# A minibinder against phosphoribosylanthranilate isomerase

The binder covers a surface built from helices, strands and loops on phosphoribosylanthranilate isomerase from Candidatus Colwellbacteria. Hydrophobic side chains lie there alongside polar and charged ones. The structures and binding effects described here are all computed, and none has been measured.

Target sequence, possibly a single domain: MNNFQLFLEIARHLNKINITPILYGSLGLSIAIRTPLTINDVDILVPDEFIKEKWPELMEEVTSLDFELKDEKEHEFIRGAETIAFASYKTLEDVSFTTNDLQKTEEENVSFYTLSPEQCLAVYQYCLKDSYRQDTKKKTDSEKIILIENYLKKNNN

Starting binder, 70 residues: GAEEVERLYAELEEFLEGRPSDNPFLEWMALSGFADLIEDFDSMSPEGQEAARRLARELLEKVKAARAAQ

Predicted structure:
């Protein structure tokens, strides 16, 4: 199963509990700029309450799909070779936008939000400036910024 | 050979360049599929390599057909 099909499987179950997830991270970027990237996990943003007081509800839904909690602090789950990680919608506040700024998309009767290449650029530019981010991740962020900028240059004519 | 798969990938990239995406998920899956075929090609059996060439041609035609239907 490819990583987008994995995302849709998870998102379908999240939709049943009234969550419209955000397709985030390198998978979201890879799709947004139509460029295959190395994707080690699927990053999913959910409403803040599901990271906090409704965490047990999210955990129950994800474990019902045979995922095991690997890291509770990072909200990371594994199923064989498949890795997914959850974070709050509030992650977007760092780049000053909300779900109202995102494209809402439907695929295979699953609803989710996506980031535009411009929105991905803002995210990686923020990450590059974050003083707590590891230097190795900042090198990767710089590489992703270059990819996004090249995509935008080719596709804004 | 791998040369054919690489040529078809380049053709897909050129076909998509500078054009708005009508179905980014289908297009991404096709590009990702090509990348995997190229990476794995030399480790495949001769039969696997022939199947990879057929799949590569099918992926390209699927994207072109989807664009033509828009």
């Amino acid at each position: 199963m490819n990583n987008f099909q994995l995302f849709l499987e998870i998102a379908r179950h999240l939709n049943k509990i009234n969550i419209t997830p955000i397709l985030y991270g390198s998978l979201g970027l890879s799709i947004a700029i139509r460029t295959p990237l190395t994707i080690n996990d699927v990053d999913i943003l959910v409403p803040d309450e599901f990271i906090k007081e409704k965490w047990p509800e999210l955990m129950e839904e994800v474990t019902s799909l045979d995922f095991e909690l690997k890291d509770e602090k990072e909200h990371e789950f594994i199923r064989g070779a498949e890795t997914i990680a959850f974070a709050s919608y509030k992650t977007l506040e760092d780049v000053s936008f909300t779900t109202n700024d995102l494209q809402k998309t439907e695929e295979e009767n699953v609803s989710f939000y996506t980031l535009s290449p411009e929105q991905c650029l803002a995210v990686y530019q923020y990450c590059l400036k974050d003083s707590y981010r590891q230097d190795t991740k900042k090198k990767t962020d710089s590489e992703k910024i270059i990819l996004i900028e090249n995509y935008l240059k080719k596709n804004n004519n | 050979g791998a040369e054919e798969v690489e040529r078809l990938y380049a053709e897909l990239e050129e076909f998509l360049e500078g054009r708005p995406s009508d179905n980014p998920f289908l297009e991404w899956m096709a590009l990702s599929g090509f990348a995997d075929l190229i990476e794995d090609f030399d480790s495949m059996s001769p039969e696997g390599q022939e199947a990879a060439r057929r799949l590569a041609r099918e992926l390209l035609e699927k994207v072109k057909a989807a664009r033509a239907a828009q």

The binder's second helix makes most of the initial contacts. Its Phe25 lies against target Phe4, Ile31, Thr105, Glu107 and Phe112, with binder Trp28 close by. Binder Arg19, Glu27 and Leu31 gather around target Arg34. Each candidate mutates the binder and is compared with the incumbent, the best design so far.

## p.Leu31Met

Predicted affinity is essentially unchanged by p.Leu31Met. In the second helix, leucine rests against target Arg34 and Pro36, whereas methionine keeps only Pro36. Either hydrophobic side chain appears adequate, and leucine stays.

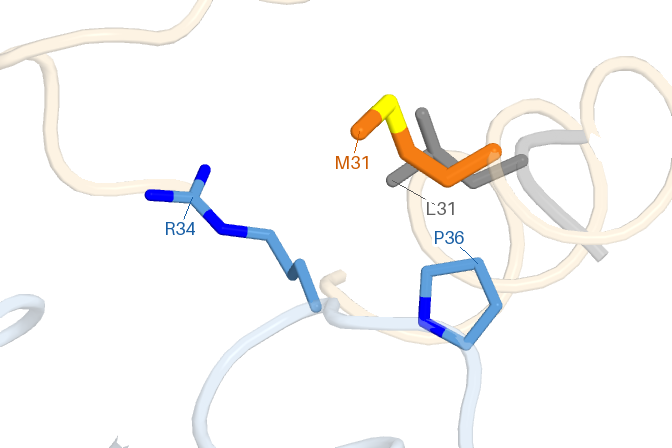
Binder p.Leu31Met near target Arg34 and Pro36, with the old side chain gray, the new one orange and target residues blue. Only one of the repeated predictions is pictured each time, with dashes for its possible hydrogen bonds; the text goes by what most predictions agree on, which may be fewer bonds.

## p.Met29Glu

The p.Met29Glu mutation is predicted to boost binding. Methionine, also in the second helix, only grazes target Asn2. Glutamate hydrogen-bonds to Asn2 and Gln5 and packs against Asn2 and Phe4, while binder Phe25 gains contact with target Thr114. A carboxylate can accept hydrogen bonds from these amide side chains, which probably explains the gain. This candidate becomes the incumbent.

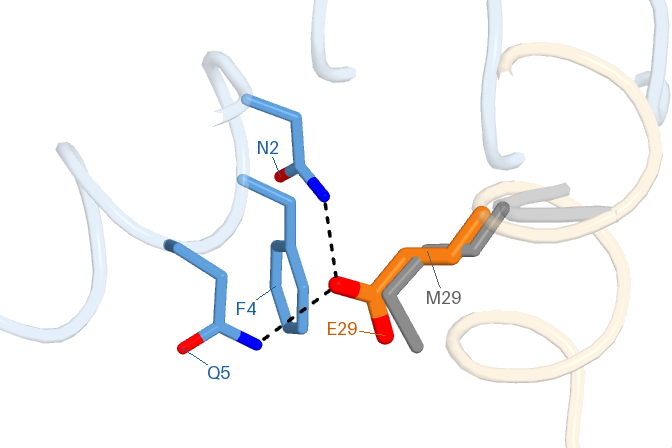
Binder p.Met29Glu beside target Asn2, Phe4 and Gln5.

## p.Pro24Tyr

With p.Pro24Tyr, the candidate underperforms in silico. Proline, early in the second helix, scarcely reaches target Ile31, and tyrosine packs against both Ile31 and Arg34. However, binder Arg19 loses its backbone hydrogen bond to Arg34, and Phe25 loses target Thr114. The larger ring may unsettle its neighbours, so proline is retained.

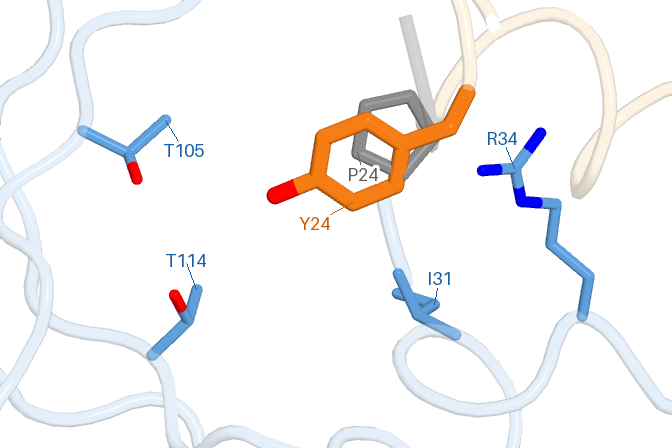
Binder p.Pro24Tyr with target Ile31, Arg34, Thr105 and Thr114.

## p.Pro20Tyr

For p.Pro20Tyr, predicted binding holds level. This loop position goes from brushing target Arg34 to packing against Arg34, Tyr151 and Asn155. The backbone hydrogen bond to Arg34 passes from binder Arg19 to Ser21, Pro24 settles against target Ile31 and Arg34, and binder Arg67 no longer crowds Arg34. The rearrangement brings no net advantage, and the incumbent stands.

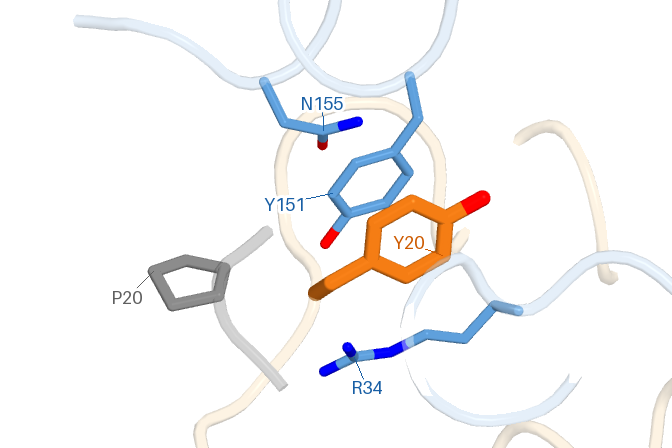
Binder p.Pro20Tyr near target Arg34, Tyr151 and Asn155.

## p.Trp28Phe

A large predicted loss follows p.Trp28Phe. Tryptophan packs against target Phe4, Leu27, Ser30 and Ile31 and hydrogen-bonds to Ser30. With phenylalanine, the binder cannot be placed reliably. The smaller ring lacks the indole NH, so both lost bulk and lost hydrogen bonding may matter. Tryptophan stays.

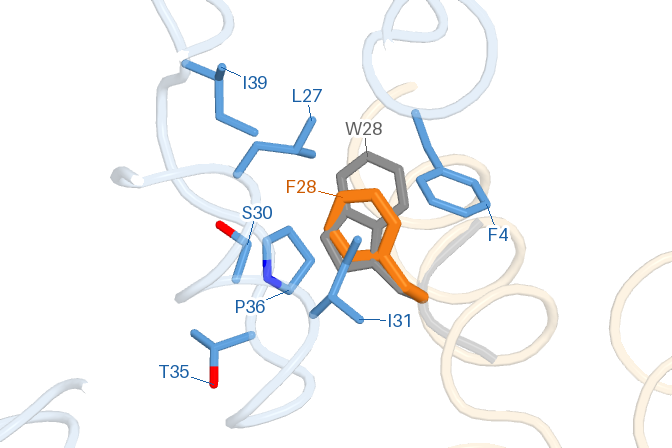
Binder p.Trp28Phe among target Phe4, Leu27, Ser30 and Ile31.

## p.Ser45Asp

The p.Ser45Asp candidate outperforms the incumbent in silico and replaces it. Neither residue at this loop position makes lasting contact with the target, so the interface offers no explanation. An effect on the binder's own fold or charge is possible.

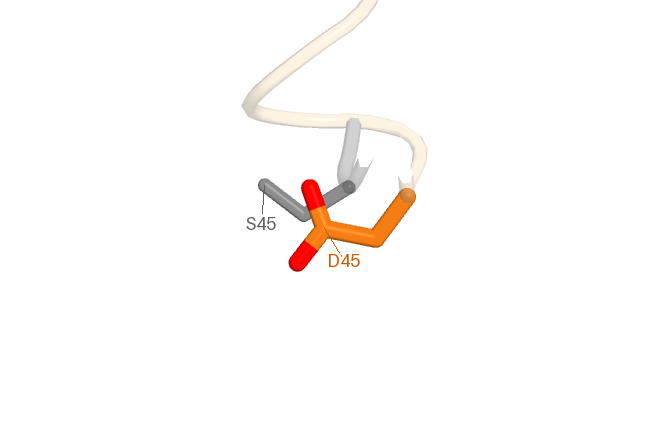
Binder p.Ser45Asp, with no target residue near enough to show.

## p.Glu17Asp

Introducing p.Glu17Asp leaves predicted affinity about the same. The loop glutamate hardly meets target Lys154, while the shorter aspartate forms a salt bridge with it. Exposed ion pairs often yield little because water competes for both charges, which may apply here. The mutation is set aside.

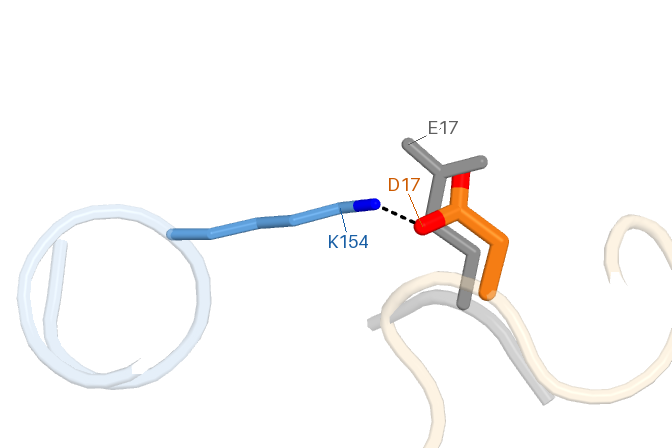
Binder p.Glu17Asp opposite target Lys154.

## p.Leu16Asp, p.Ser21Asp and p.Trp28Asn

Together, p.Leu16Asp, p.Ser21Asp and p.Trp28Asn are predicted to diminish binding sharply. In the incumbent, first-helix Leu16 makes a backbone hydrogen bond to target Arg34, loop Ser21 skims that arginine, and Trp28 occupies its hydrophobic patch. The rejected candidate has no dependable binding geometry. Losing tryptophan is a plausible cause, given the phenylalanine result, but the three effects cannot be separated.

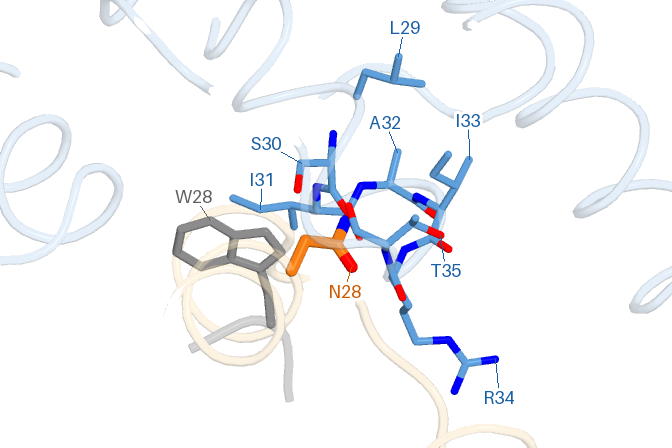
Binder p.Trp28Asn near target Ser30, Ile31 and Arg34, with the variant laid onto the earlier design's pose.

## p.Glu29Met

Predicted affinity decreases steeply with the reversion p.Glu29Met. The hydrogen bonds to target Asn2 and Gln5 give way to glancing contact. Binder Glu17 picks up target Lys154 and Gly18 gains a backbone hydrogen bond to target Asn155, but these evidently do not compensate. The result supports a role for the carboxylate, which is kept.

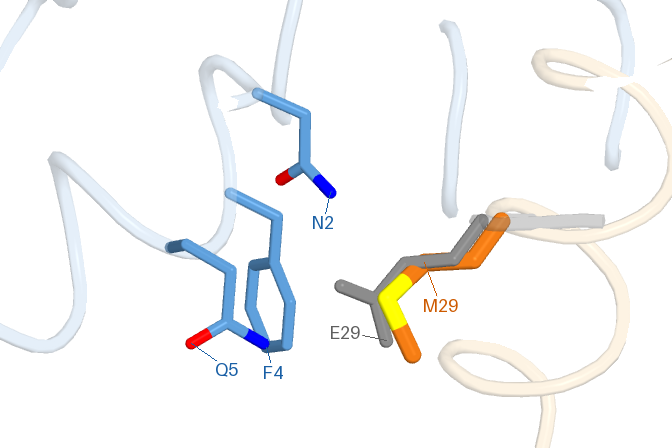
Binder p.Glu29Met beside target Asn2, Phe4 and Gln5.

## p.Pro20Asp, p.Leu31Asp and p.Ser32Leu

The combination of p.Pro20Asp, p.Leu31Asp and p.Ser32Leu gives a large predicted loss. Beforehand, binder Leu31 packs against target Arg34 and Pro36, while Pro20 lightly touches the former and Ser32 the latter. Afterwards, no trustworthy arrangement emerges. Putting charge at a hydrophobic contact could be costly, although no single mutation can be blamed. None is kept.

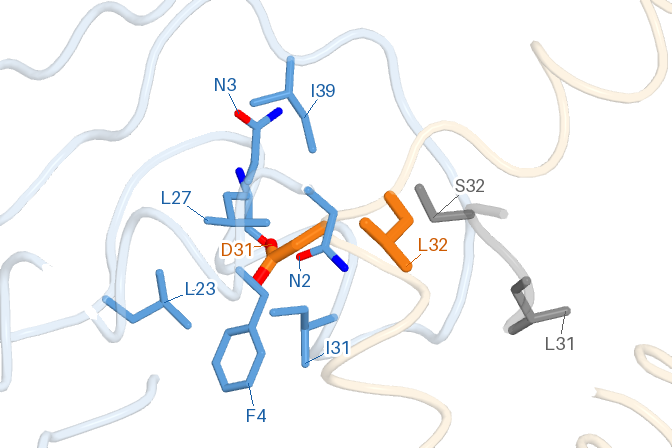
Binder p.Leu31Asp and p.Ser32Leu near target Asn2, Phe4, Leu27 and Ile31, with the variant laid onto the earlier design's pose.

## p.Asn23Ala

The p.Asn23Ala mutation is predicted to diminish binding. Neither side chain engages the target steadily, so contacts do not account for this. Asparagine sits just before the second helix and may cap it, as alanine's side chain cannot. Asn23 remains.

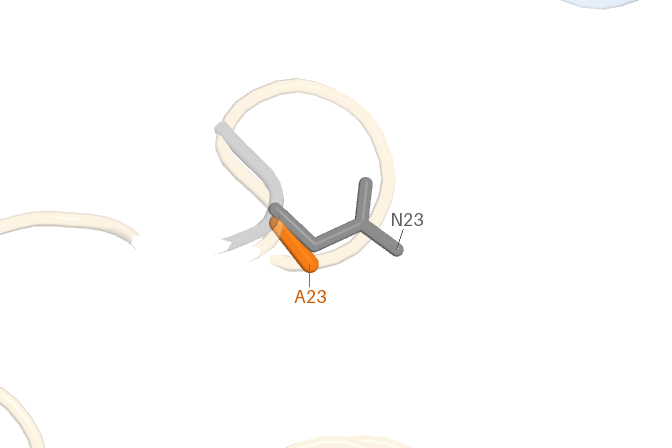
Binder p.Asn23Ala, with no target residue within drawing range.

## p.Glu61Ala

No appreciable change in binding is predicted for p.Glu61Ala. This third-helix position has no persistent target contact in either form. Although binder Glu17 now packs against target Lys154, the incumbent holds.

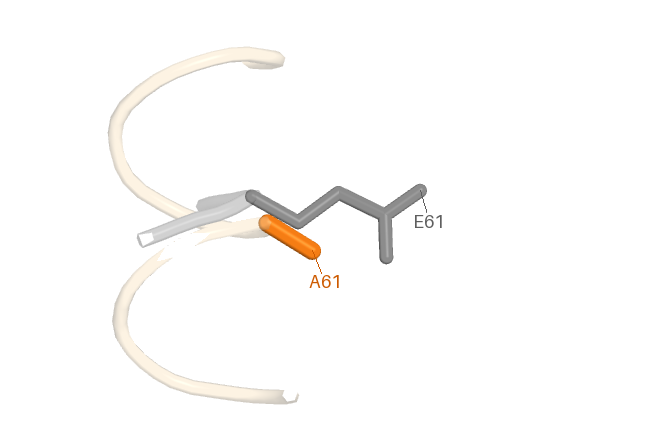
Binder p.Glu61Ala, too far from the target for any of its residues to appear.

## p.Tyr9Ile, p.Ser21Lys and p.Phe25Tyr

Carrying p.Tyr9Ile, p.Ser21Lys and p.Phe25Tyr, the candidate greatly underperforms in silico. Originally, first-helix Tyr9 grazes target Pro36, Ser21 grazes Arg34, and Phe25 nestles between the target's helices and strands. The variant's placement is uncertain. A hydroxyl might crowd the Phe25 site, or lysine might repel Arg34, but neither is tested alone. All three are discarded.

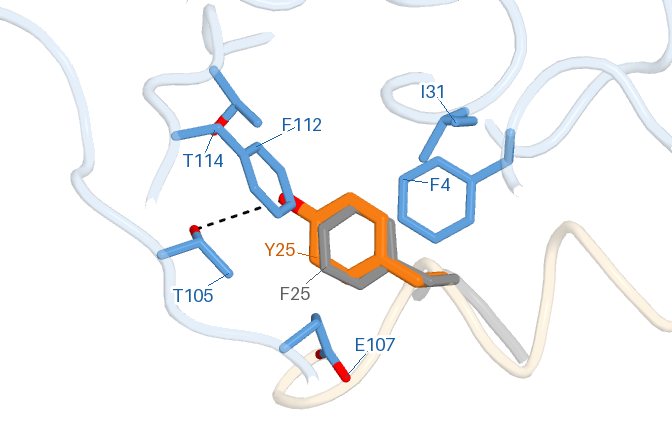
Binder p.Phe25Tyr among target Phe4, Ile31, Thr105, Glu107, Phe112 and Thr114.

## p.Glu27Arg

With p.Glu27Arg, predicted affinity decreases markedly. This second-helix glutamate only just reaches target Arg34 in the incumbent, though they form a salt bridge in the starting design. Arginine leaves the complex without a credible model, perhaps through repulsion between like charges. Glutamate is retained.

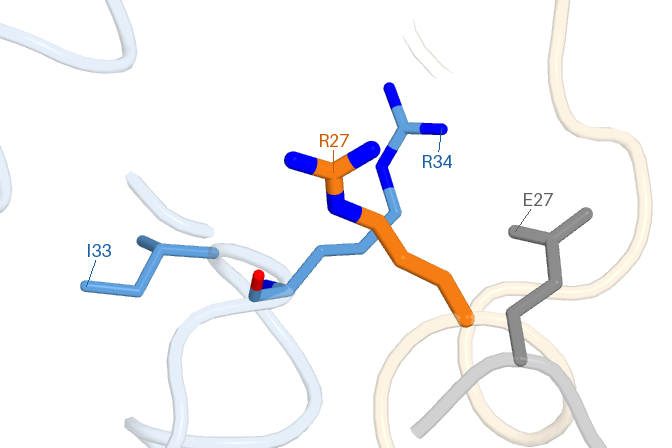
Binder p.Glu27Arg near target Ile33 and Arg34, with the variant laid onto the earlier design's pose.

## p.Glu29Lys

The p.Glu29Lys candidate shows a large predicted loss. Lysine packs against target Phe4 and forms a salt bridge with Glu108, but gives up the hydrogen bonds to Asn2 and Gln5. Binder Gly18 and Glu27 also gain contacts, with target Asn155 and Arg34 respectively. Like methionine, lysine lacks a good hydrogen-bond acceptor, which appears to matter more than these additions. Glu29 stays.

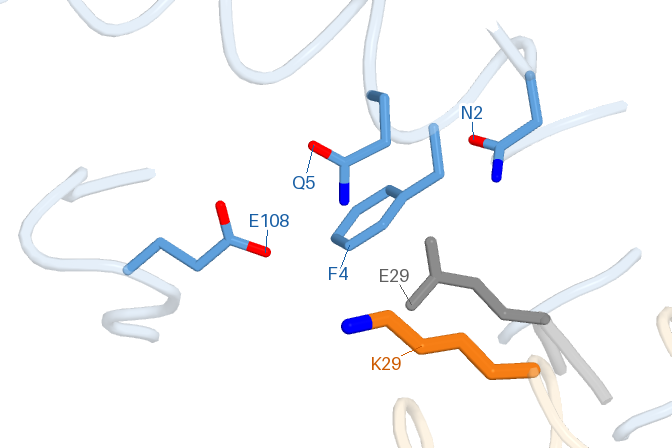
Binder p.Glu29Lys with target Asn2, Phe4, Gln5 and Glu108.

## p.Glu17Asp, p.Phe34Ile and p.Asp40Glu

Combining p.Glu17Asp, p.Phe34Ile and p.Asp40Glu yields a predicted gain. Asp17 again turns a faint contact with target Lys154 into a salt bridge, and binder Tyr9 now packs against target Pro36. Binder positions 34 and 40, in the second helix, have no steady target contact before or after. Since p.Glu17Asp alone made little difference, the other mutations may act indirectly or in concert with it. All three enter the new incumbent.

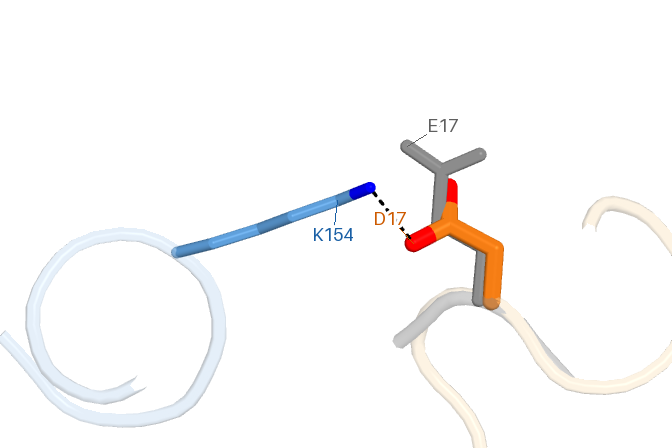
Binder p.Glu17Asp facing target Lys154.

## p.Ser32Asp

Predicted affinity decreases with p.Ser32Asp. Serine, in the second helix, skims target Pro36, and aspartate skims both Pro36 and Asn2. Meanwhile binder Glu29 loses its packing against Asn2. A second carboxylate about one helical turn away may disturb Glu29, and serine is kept.

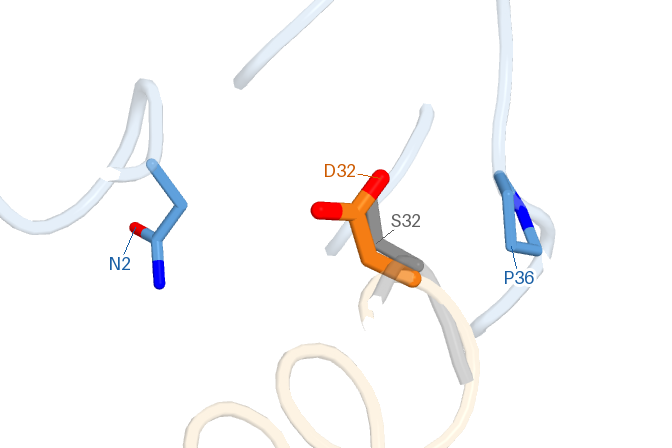
Binder p.Ser32Asp near target Asn2 and Pro36.

## p.Val5Ile, p.Leu55Glu and p.Ala65Glu

The set p.Val5Ile, p.Leu55Glu and p.Ala65Glu matches the incumbent in silico. Position 5 lies in the first helix and the others in the third, and none holds a target contact in either design. The set is not adopted.

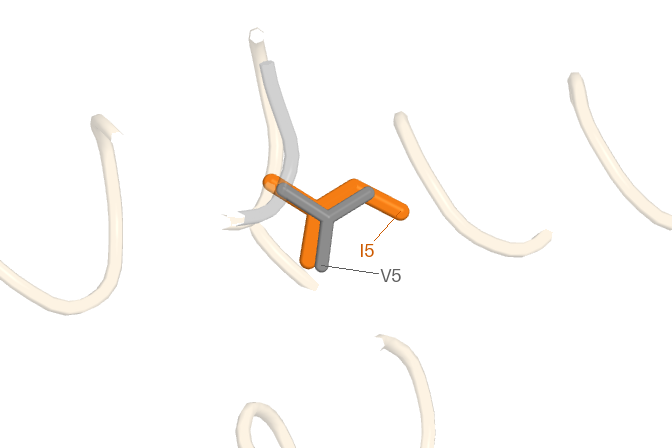
Binder p.Val5Ile, with no target residue close enough to draw.

## The resulting design

The best design carries p.Glu17Asp, p.Met29Glu, p.Phe34Ile, p.Asp40Glu and p.Ser45Asp. It far outperforms the starting binder in silico, and its interface is modelled with confidence.

Final sequence: GAEEVERLYAELEEFLDGRPSDNPFLEWEALSGIADLIEEFDSMDPEGQEAARRLARELLEKVKAARAAQ

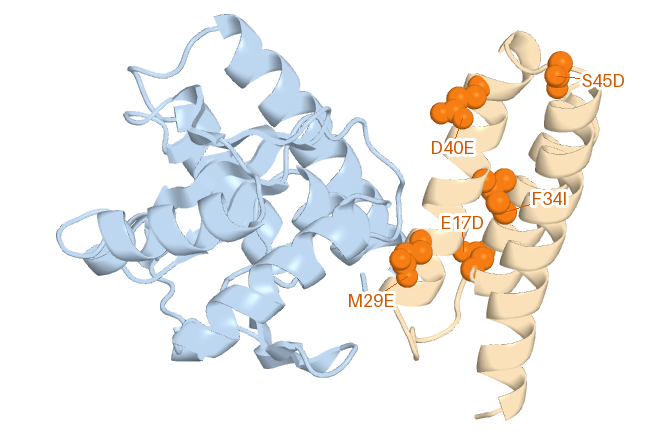
The final complex, with the target pale blue, the binder pale orange and side chains that differ from the start as orange spheres.

## What this target asks of a binder

The predictions favor an aromatic centre with acidic flanks on the binder's second helix. Trp28 covers target Phe4, Leu27 and Ile31 and hydrogen-bonds to Ser30, and phenylalanine is a poor substitute. Phe25 spans the adjoining helix and strand surface, although it is never varied alone. Position 29 favors glutamate, which accepts hydrogen bonds from target Asn2 and Gln5, over methionine or lysine. Position 27 favors glutamate over arginine opposite target Arg34, and position 31 accepts leucine or methionine against target Pro36.

The predictions also favor keeping binder Asn23, Pro24 and Ser32, and in particular avoiding tyrosine at 24 and aspartate at 32. Asp45 helps without a steady target contact, while Asp17 shows a predicted benefit only in company with Ile34 and Glu40. Extra packing or a new salt bridge is no assurance of a predicted gain, especially when it displaces established hydrogen bonds.